# Fitting a minibinder to a greasy patch with a charged rim

An exposed hydrophobic patch ringed by charges poses a double problem. A binder has to cover the greasy center with side chains of suitable shape, while offering partners to the charged groups whose water it displaces. The site here, on a bacterial Knr4/Smi1-like domain-containing protein, was such a surface, formed by helices and a neighboring loop.

Target sequence: MEWKLLDAGSIYKGFEYPKELLKIVHLGLTDFDFWYLMDYEQAAWRIKGLQERYPDRKLVPFARRGDNDDIVCFDIDKGGRVQKIHDFASSGWEQRKDYDSFWDWFREAIDEMIEEGEYDEI

Starting minibinder, 88 residues: MEKIEKEIRQINDPEDLVEFMQKVVERIDSDKDGDFSREEYKAILRILADLFFELLSDDDDEYDEFILQVWDMIRDFIKDFYRRFKSQ

The predicted pose of the binder on its target:
Amino acid sequence: MEWKLLDAGSIYKGFEYPKELLKIVHLGLTDFDFWYLMDYEQAAWRIKGLQERYPDRKLVPFARRGDNDDIVCFDIDKGGRVQKIHDFASSGWEQRKDYDSFWDWFREAIDEMIEEGEYDEI
Amino acid sequence: MEKIEKEIRQINDPEDLVEFMQKVVERIDSDKDGDFSREEYKAILRILADLFFELLSDDDDEYDEFILQVWDMIRDFIKDFYRRFKSQ
């Protein structure tokens, strides 16, 4: 009930979250074992740091890993495409993956959640 | 498992598939002798995930209850898988 997305449009004028993310939030689905959606406080803290670390980018962070420094963001300069960033990497070395859609990332997140019990190395 | 996969192919309505998968999960949950293999658990989790995303893709809030039911099945099944195979 107090969980809500950051108003990123107040920071990057004209930005709108994709309807797919809004649906997941509407359903209250925020914890996917390895990936966690960021609420407005977490995203607000992160966006300030991203602006300092990667000043040439306009990134709206929306989810983070619990086990490492990877996050996913909407990249405004790439039409809002989802990008996986290894945060705290040196500028120019943070980019990890570009996703074709929000569902492509989210499916990967769910697949990781499902596969945890099958990892031979665990 | 072959029987489950064959029955799934005959079900075209996602709502009917949710009902069928609920019965499958309930049968496995009640089966304490562990007749289902690690690979069969995995296959069922993948079927549930496919259904979850199919229901999500329609954008219709009619499916919200079914989406949440499938989500609960996935979460419960992961916990049951962990108890059966990781504690051994």

The binder docked mainly through its third and fourth helices. They covered the target's L27, L29, F32, W103, F106, I110, M113 and I114, and formed salt bridges with its basic K19, K23 and R107 and its acidic D33 and E115.

A script chose the mutations, applying each set to the best design so far. All structures and binding outcomes here are computational predictions, and none was measured in an assay.

## 1. K42G, L45V, L56F and I74V

Following K42G, L45V, L56F and I74V, the binder was predicted to bind far more weakly. Glycine gave up K42's salt bridge to target E115, and binder R46 lost its own. V45 still met target I114, while V74 had no lasting contact. F56 reached beyond target W103 to E20, K23, I24 and L27, but the wider footprint did not rescue the set, and the start was kept.

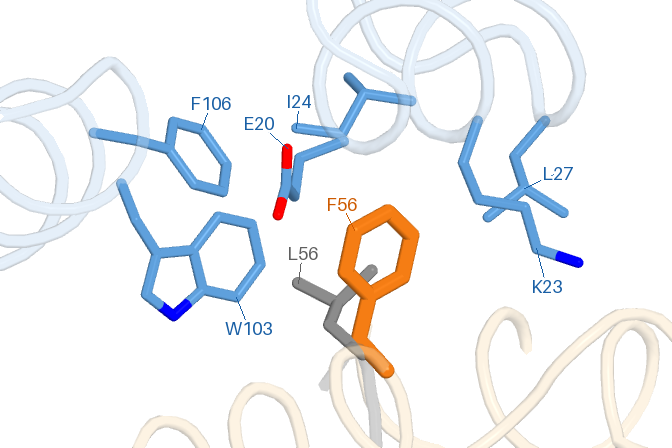
L56F among target E20, K23, I24, L27, W103 and F106, with the old side chain gray, the new one orange and target residues blue. Dashes in these pictures mark polar contacts in a single prediction; some don't hold up in repeat predictions, and the text doesn't count them.

## 2. F52Y, L56V, F81Q and K86I

Carrying F52Y, L56V, F81Q and K86I, the binder was greatly impaired in predicted binding relative to the start. Y52 and V56 kept their partners, but the binder shifted on the target. Q81 left target G117 and E118, and I86 lost the lysine's hydrogen bond to the backbone of target E116, plausibly loosening that end of helix 4.

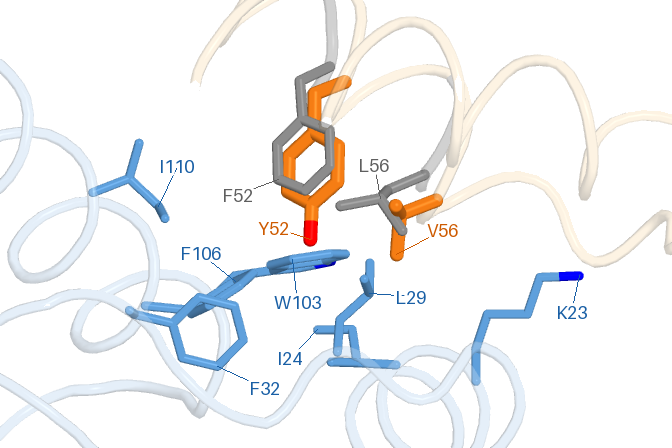
L56V and F52Y near target I24, L29, W103, F106 and I110.

## 3. F52Y

For the binder carrying F52Y alone, predicted association was disfavored relative to the start. The ring still rested on target L29 and F106, although binder D64 lost its hydrogen bond to target H26. Tyrosine's hydroxyl may have been costly to bury among nonpolar neighbors.

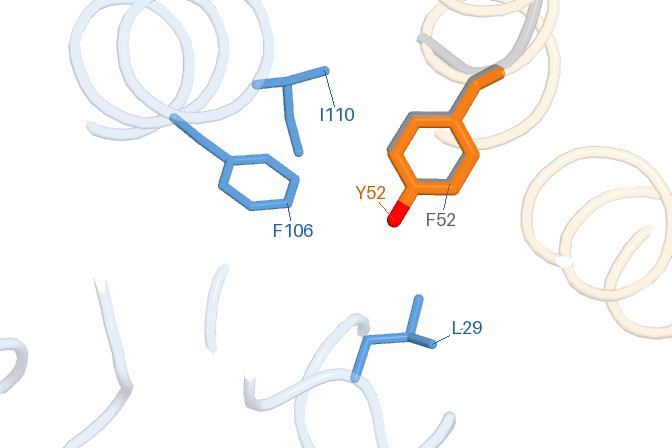
F52Y beside target L29, F106 and I110.

## 4. A49R, F52I, F53I and I67V

Following A49R, F52I, F53I and I67V, the binder was predicted to bind more strongly. Alanine had only grazed target I110 and I114. Arginine lay along R107 and I110 and formed a salt bridge with D111, which may have offset the nearby positive charge of R107.

I52 kept target F106 but released L29, I53 exchanged I110 for W103, and V67 stayed on L27. Binder K42 also gained a salt bridge to target E118. No mutation could be credited individually, and all four were carried forward in the new best design so far.

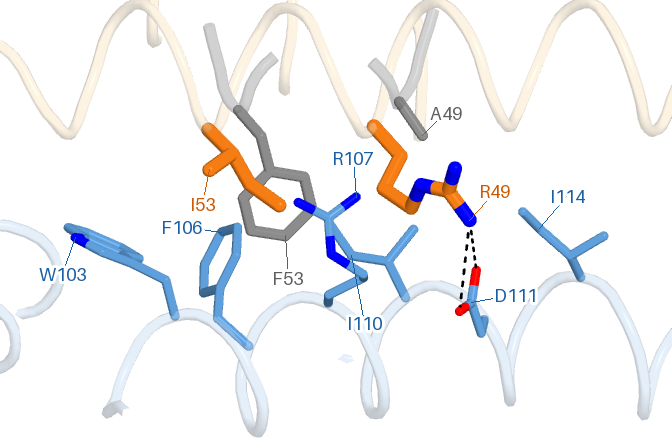
F53I and A49R against target W103, F106, R107, I110, D111 and I114.

## 5. K86N

Carrying K86N, the binder was essentially unchanged in predicted binding. By now the lysine only brushed target G117, and asparagine was similarly loose against G117 and E118, so there seemed little to lose. Design 4 remained the best so far.

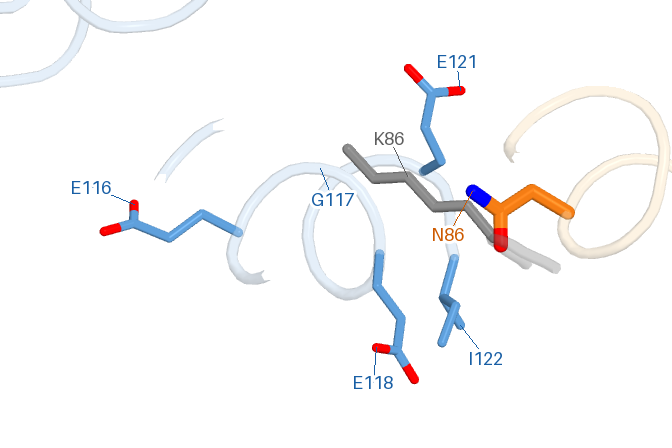
K86N near target E116, G117 and E118.

## 6. R38S, L56Q, D59E and D64L

For the binder carrying R38S, L56Q, D59E and D64L, predicted association was strongly disfavored relative to design 4. The complex could not be modelled reliably, so new contacts were unknown. Glutamine put a polar group where leucine had nestled among target K23, I24, W103 and F106, and L64 could not replace aspartate's salt bridge to K23. Either might have contributed.

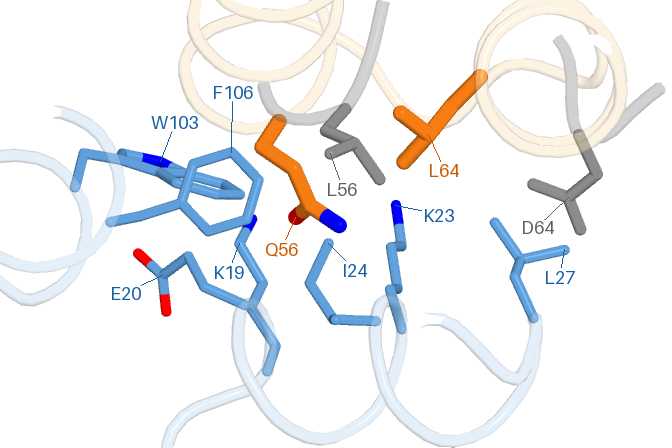
L56Q and D64L with target K23, I24, L27, W103 and F106.

## 7. K42N

Following K42N, the binder was predicted to bind more weakly. Lysine had laid its hydrocarbon stem on target I114 and paired its charge with E115 and E118. Short, neutral asparagine kept only the I114 contact, suggesting that this acidic edge rewarded reach and positive charge.

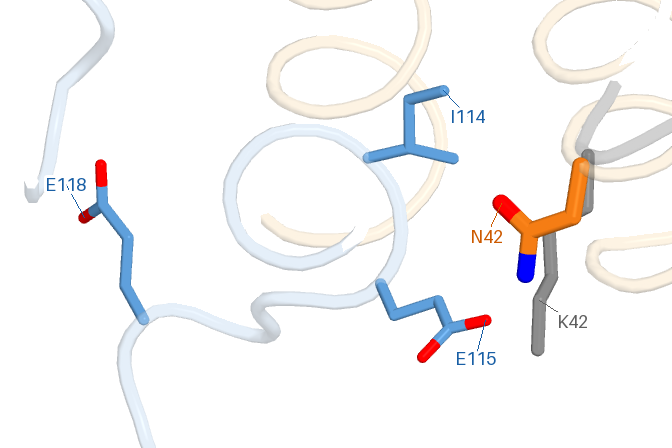
K42N facing target I114, E115 and E118.

## 8. L45F

Carrying L45F, the binder was impaired in predicted binding relative to design 4. Phenylalanine met target I114, as leucine had. Contacts changed farther away: binder W71 gained target D31 and I110, while I52, L56 and V67 lost target F106, I24 and L27, respectively. The bulkier ring may have disturbed how the helices sat.

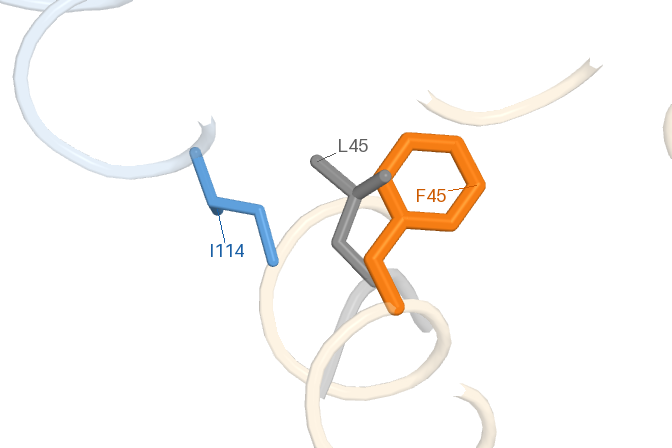
L45F against target I114.

## 9. R38Y, L56F, I78V and F81R

For the binder carrying R38Y, L56F, I78V and F81R, predicted association was heavily disfavored relative to design 4. Positions 38 and 81 both left target E118, although R81 hydrogen-bonded to the backbone of I114. The smaller V78 held target M113 but lost I114. F56 again spread out, reaching target L27 and L29, and again belonged to a set that fared poorly.

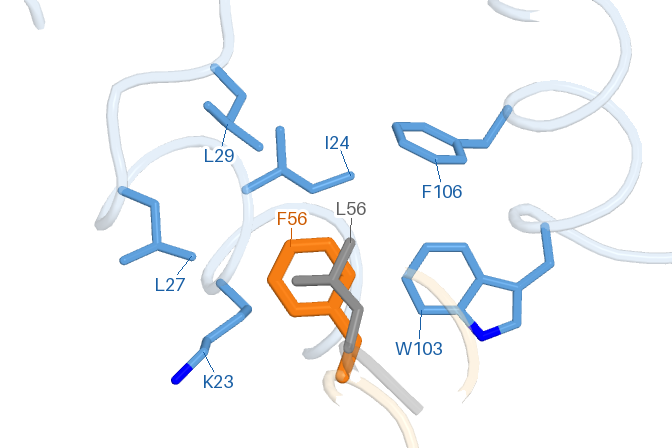
L56F among target K23, I24, L27, L29, W103 and F106.

## 10. S57N

Following S57N, the binder was predicted to bind more weakly. Serine had scarcely reached target W103, whereas asparagine lay against it and made a hydrogen bond. Binder D59 lost its salt bridge to target K19, but the contacts did not clearly explain the decline.

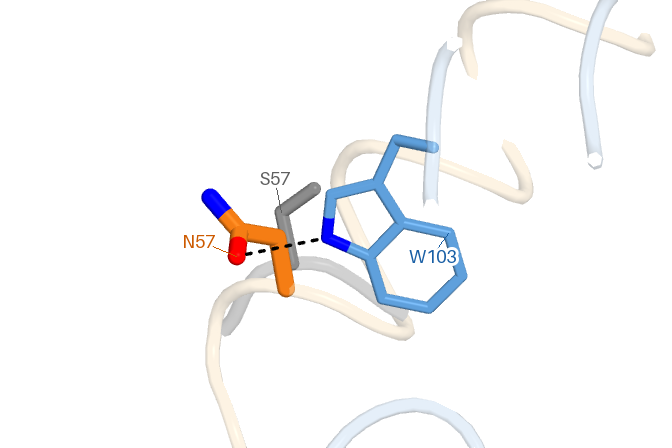
S57N beside target W103.

## 11. L56Y, D64S, I74M and R75K

Carrying L56Y, D64S, I74M and R75K, the binder was severely impaired in predicted binding relative to design 4, and no dependable docking emerged. The set enlarged position 56, removed a charge that had paired with target K23, and replaced the arginine that had held target D33 and the backbone of D31. These effects could not be separated.

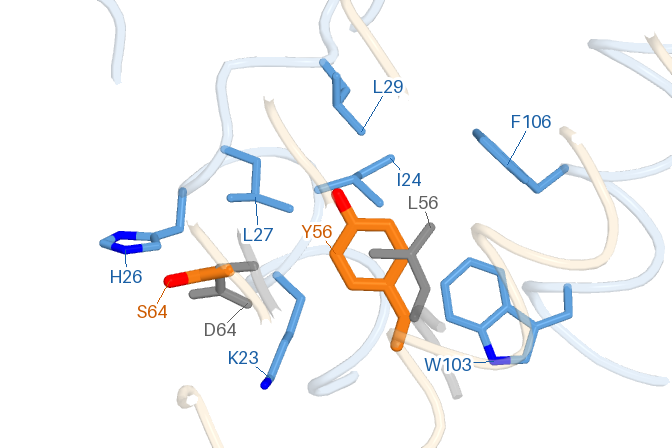
L56Y and D64S with target K23, I24, H26, L27, W103 and F106.

## 12. F77L

For the binder carrying F77L, predicted association was favored over design 4. Neither side chain made lasting contact with the target, so the contacts offered no explanation. Leucine may have suited the binder's own helical packing better. The mutation was kept, making this the best design so far.

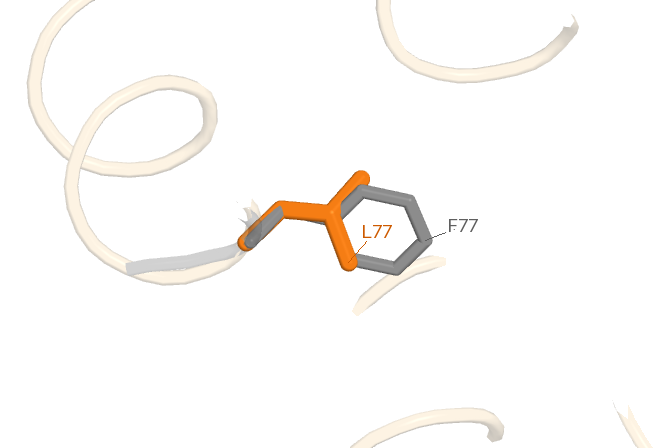
F77L, with no target residue near enough to be drawn.

## 13. D50P

Following D50P, the binder was predicted to bind far more weakly, and its placement became uncertain. Aspartate had formed a salt bridge with target R107. Proline lacks both that charge and a backbone amide hydrogen, so it may also have distorted helix 3.

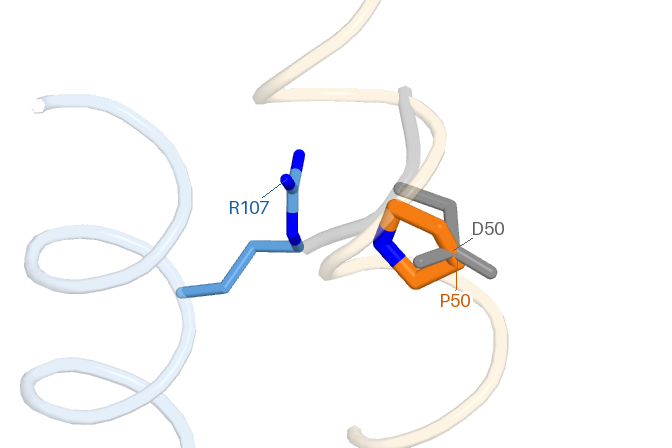
D50P near target R107.

## 14. R38L, K42L, A43D and K86F

Carrying R38L, K42L, A43D and K86F, the binder was impaired in predicted binding relative to design 12. The leucines gave up the salt bridges to target E115 and E118, echoing K42N. D43 made no lasting contact, and F86's new packing on target D120 and E121 evidently did not compensate.

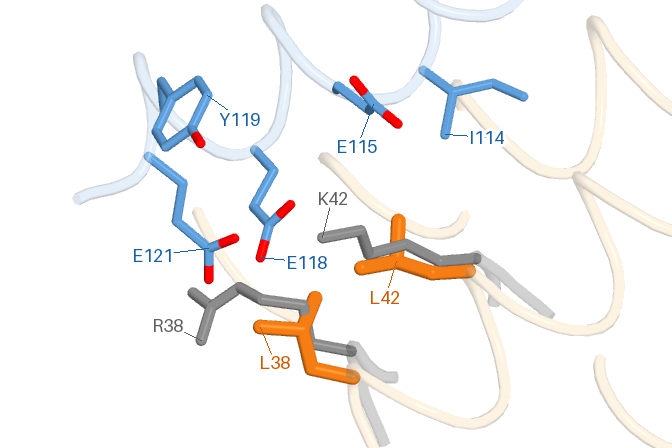
K42L and R38L facing target I114, E115 and E118.

## 15. L68M

For the binder carrying L68M, predicted association was on par with design 12. Methionine kept target L27 and added L29, while binder R38 lost its salt bridge to target E118. The position seemed to tolerate either nonpolar side chain, and leucine stayed.

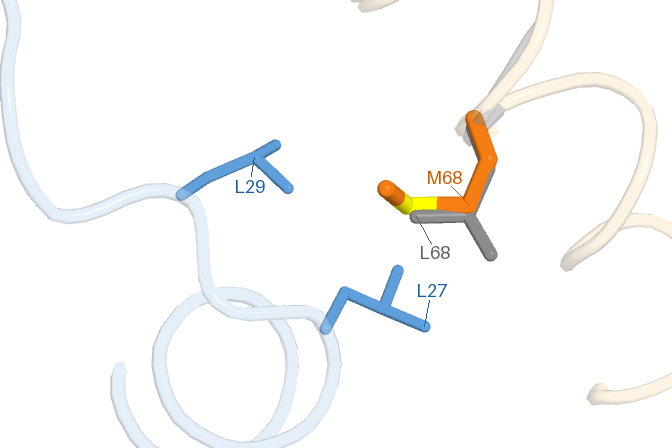
L68M against target L27 and L29.

## 16. K42F, I53M, I78S and Y82N

Following K42F, I53M, I78S and Y82N, the binder was predicted to bind more weakly. M53 preserved isoleucine's contacts, but F42 lost the lysine's salt bridges and S78 hardly reached target M113 and I114. N82 traded tyrosine's hydrogen bond to the target M113 backbone for one to E116. Lost charge pairing and thinner hydrophobic cover were both plausible causes.

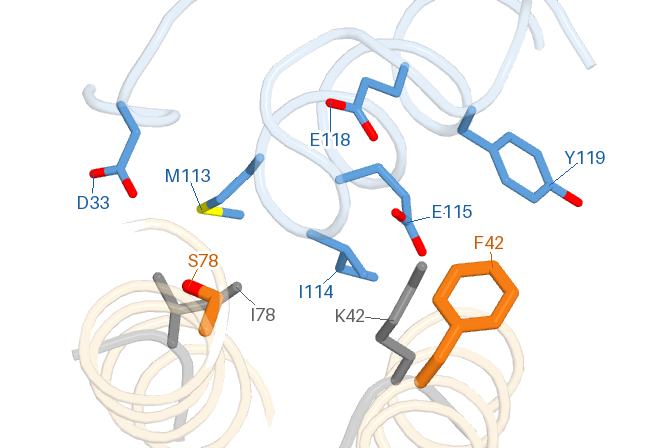
K42F and I78S near target M113, I114, E115 and E118.

## 17. R38K, K42L, R49K and Y82R

Carrying R38K, K42L, R49K and Y82R, the binder was impaired in predicted binding relative to design 12. K49 preserved the salt bridge to target D111, and R82 added one to D33. However, K38 and L42 no longer paired with the target's glutamates, consistent with the earlier losses at position 42.

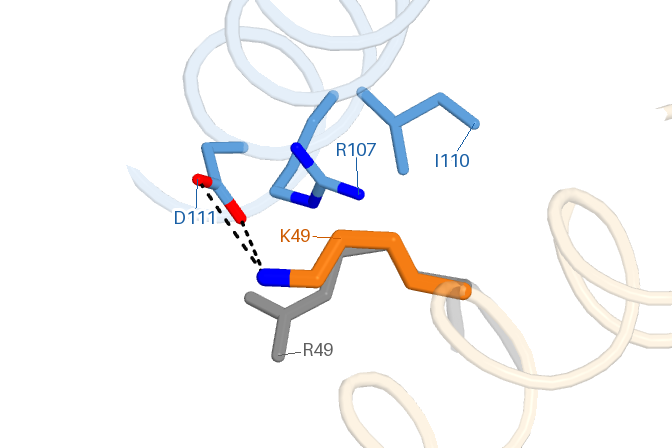
R49K beside target R107, I110 and D111.

## 18. S57K

For the binder carrying S57K, predicted association was on par with design 12. Lysine lay more fully against target W103 than serine had, but, as with asparagine, closer contact brought no predicted gain. Serine stayed.

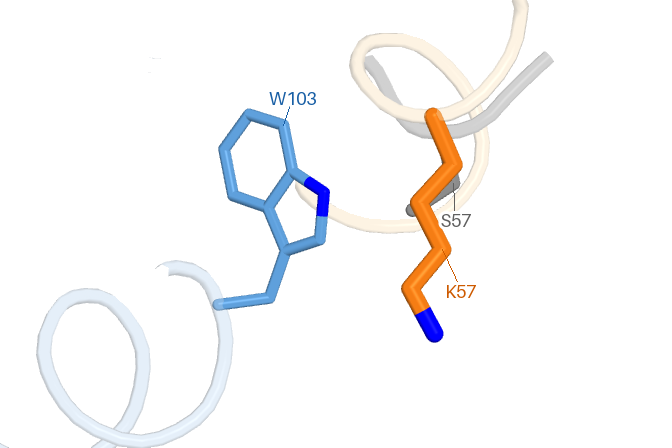
S57K beside target W103.

## What this target wants

The best design overall was design 12, which combined A49R, F52I, F53I, I67V and F77L and had a confidently modelled interface.

Final sequence: MEKIEKEIRQINDPEDLVEFMQKVVERIDSDKDGDFSREEYKAILRILRDLIIELLSDDDDEYDEFVLQVWDMIRDLIKDFYRRFKSQ

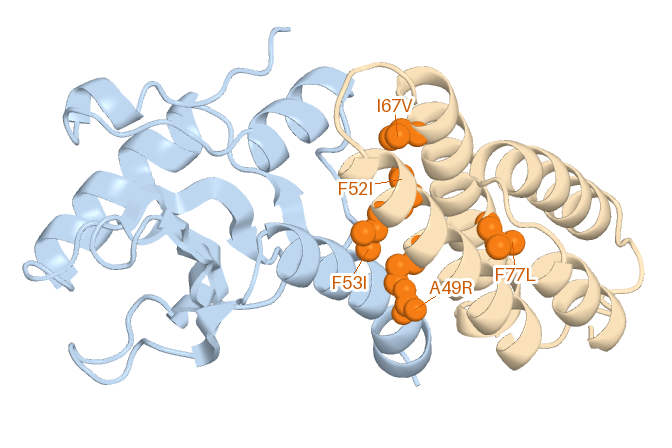
The final complex, with the target pale blue, the binder pale orange and side chains that differ from the start as orange spheres.

In the center, the predictions favored mostly aliphatic side chains. Binder I52, I53 and L56 covered the target's W103 and F106, V67 and L68 its L27, and L45 and I78 its I114, while W71 supplied a ring against its L29 and F32. Away from the interface, leucine was preferred to phenylalanine at binder position 77.

At the rim, they favored complementary charges. Binder R38, K42, R46 and R49 faced the target's acidic D111, E115 and E118, and R75 paired with its D33. Binder D50 met target R107, while D61 and D64 met K23. Binder Y82 added a hydrogen bond to the target's M113 backbone. Among these residues, K42 had especially direct support, since every replacement lost ground, including one tested alone.

The predictions argued against removing that charge, placing proline at binder position 50, or using phenylalanine at 45, tyrosine at 52 or asparagine at 57. Every set that replaced L56 also fared much worse, although that position was never changed alone. Extra contacts by themselves were a poor guide to predicted binding.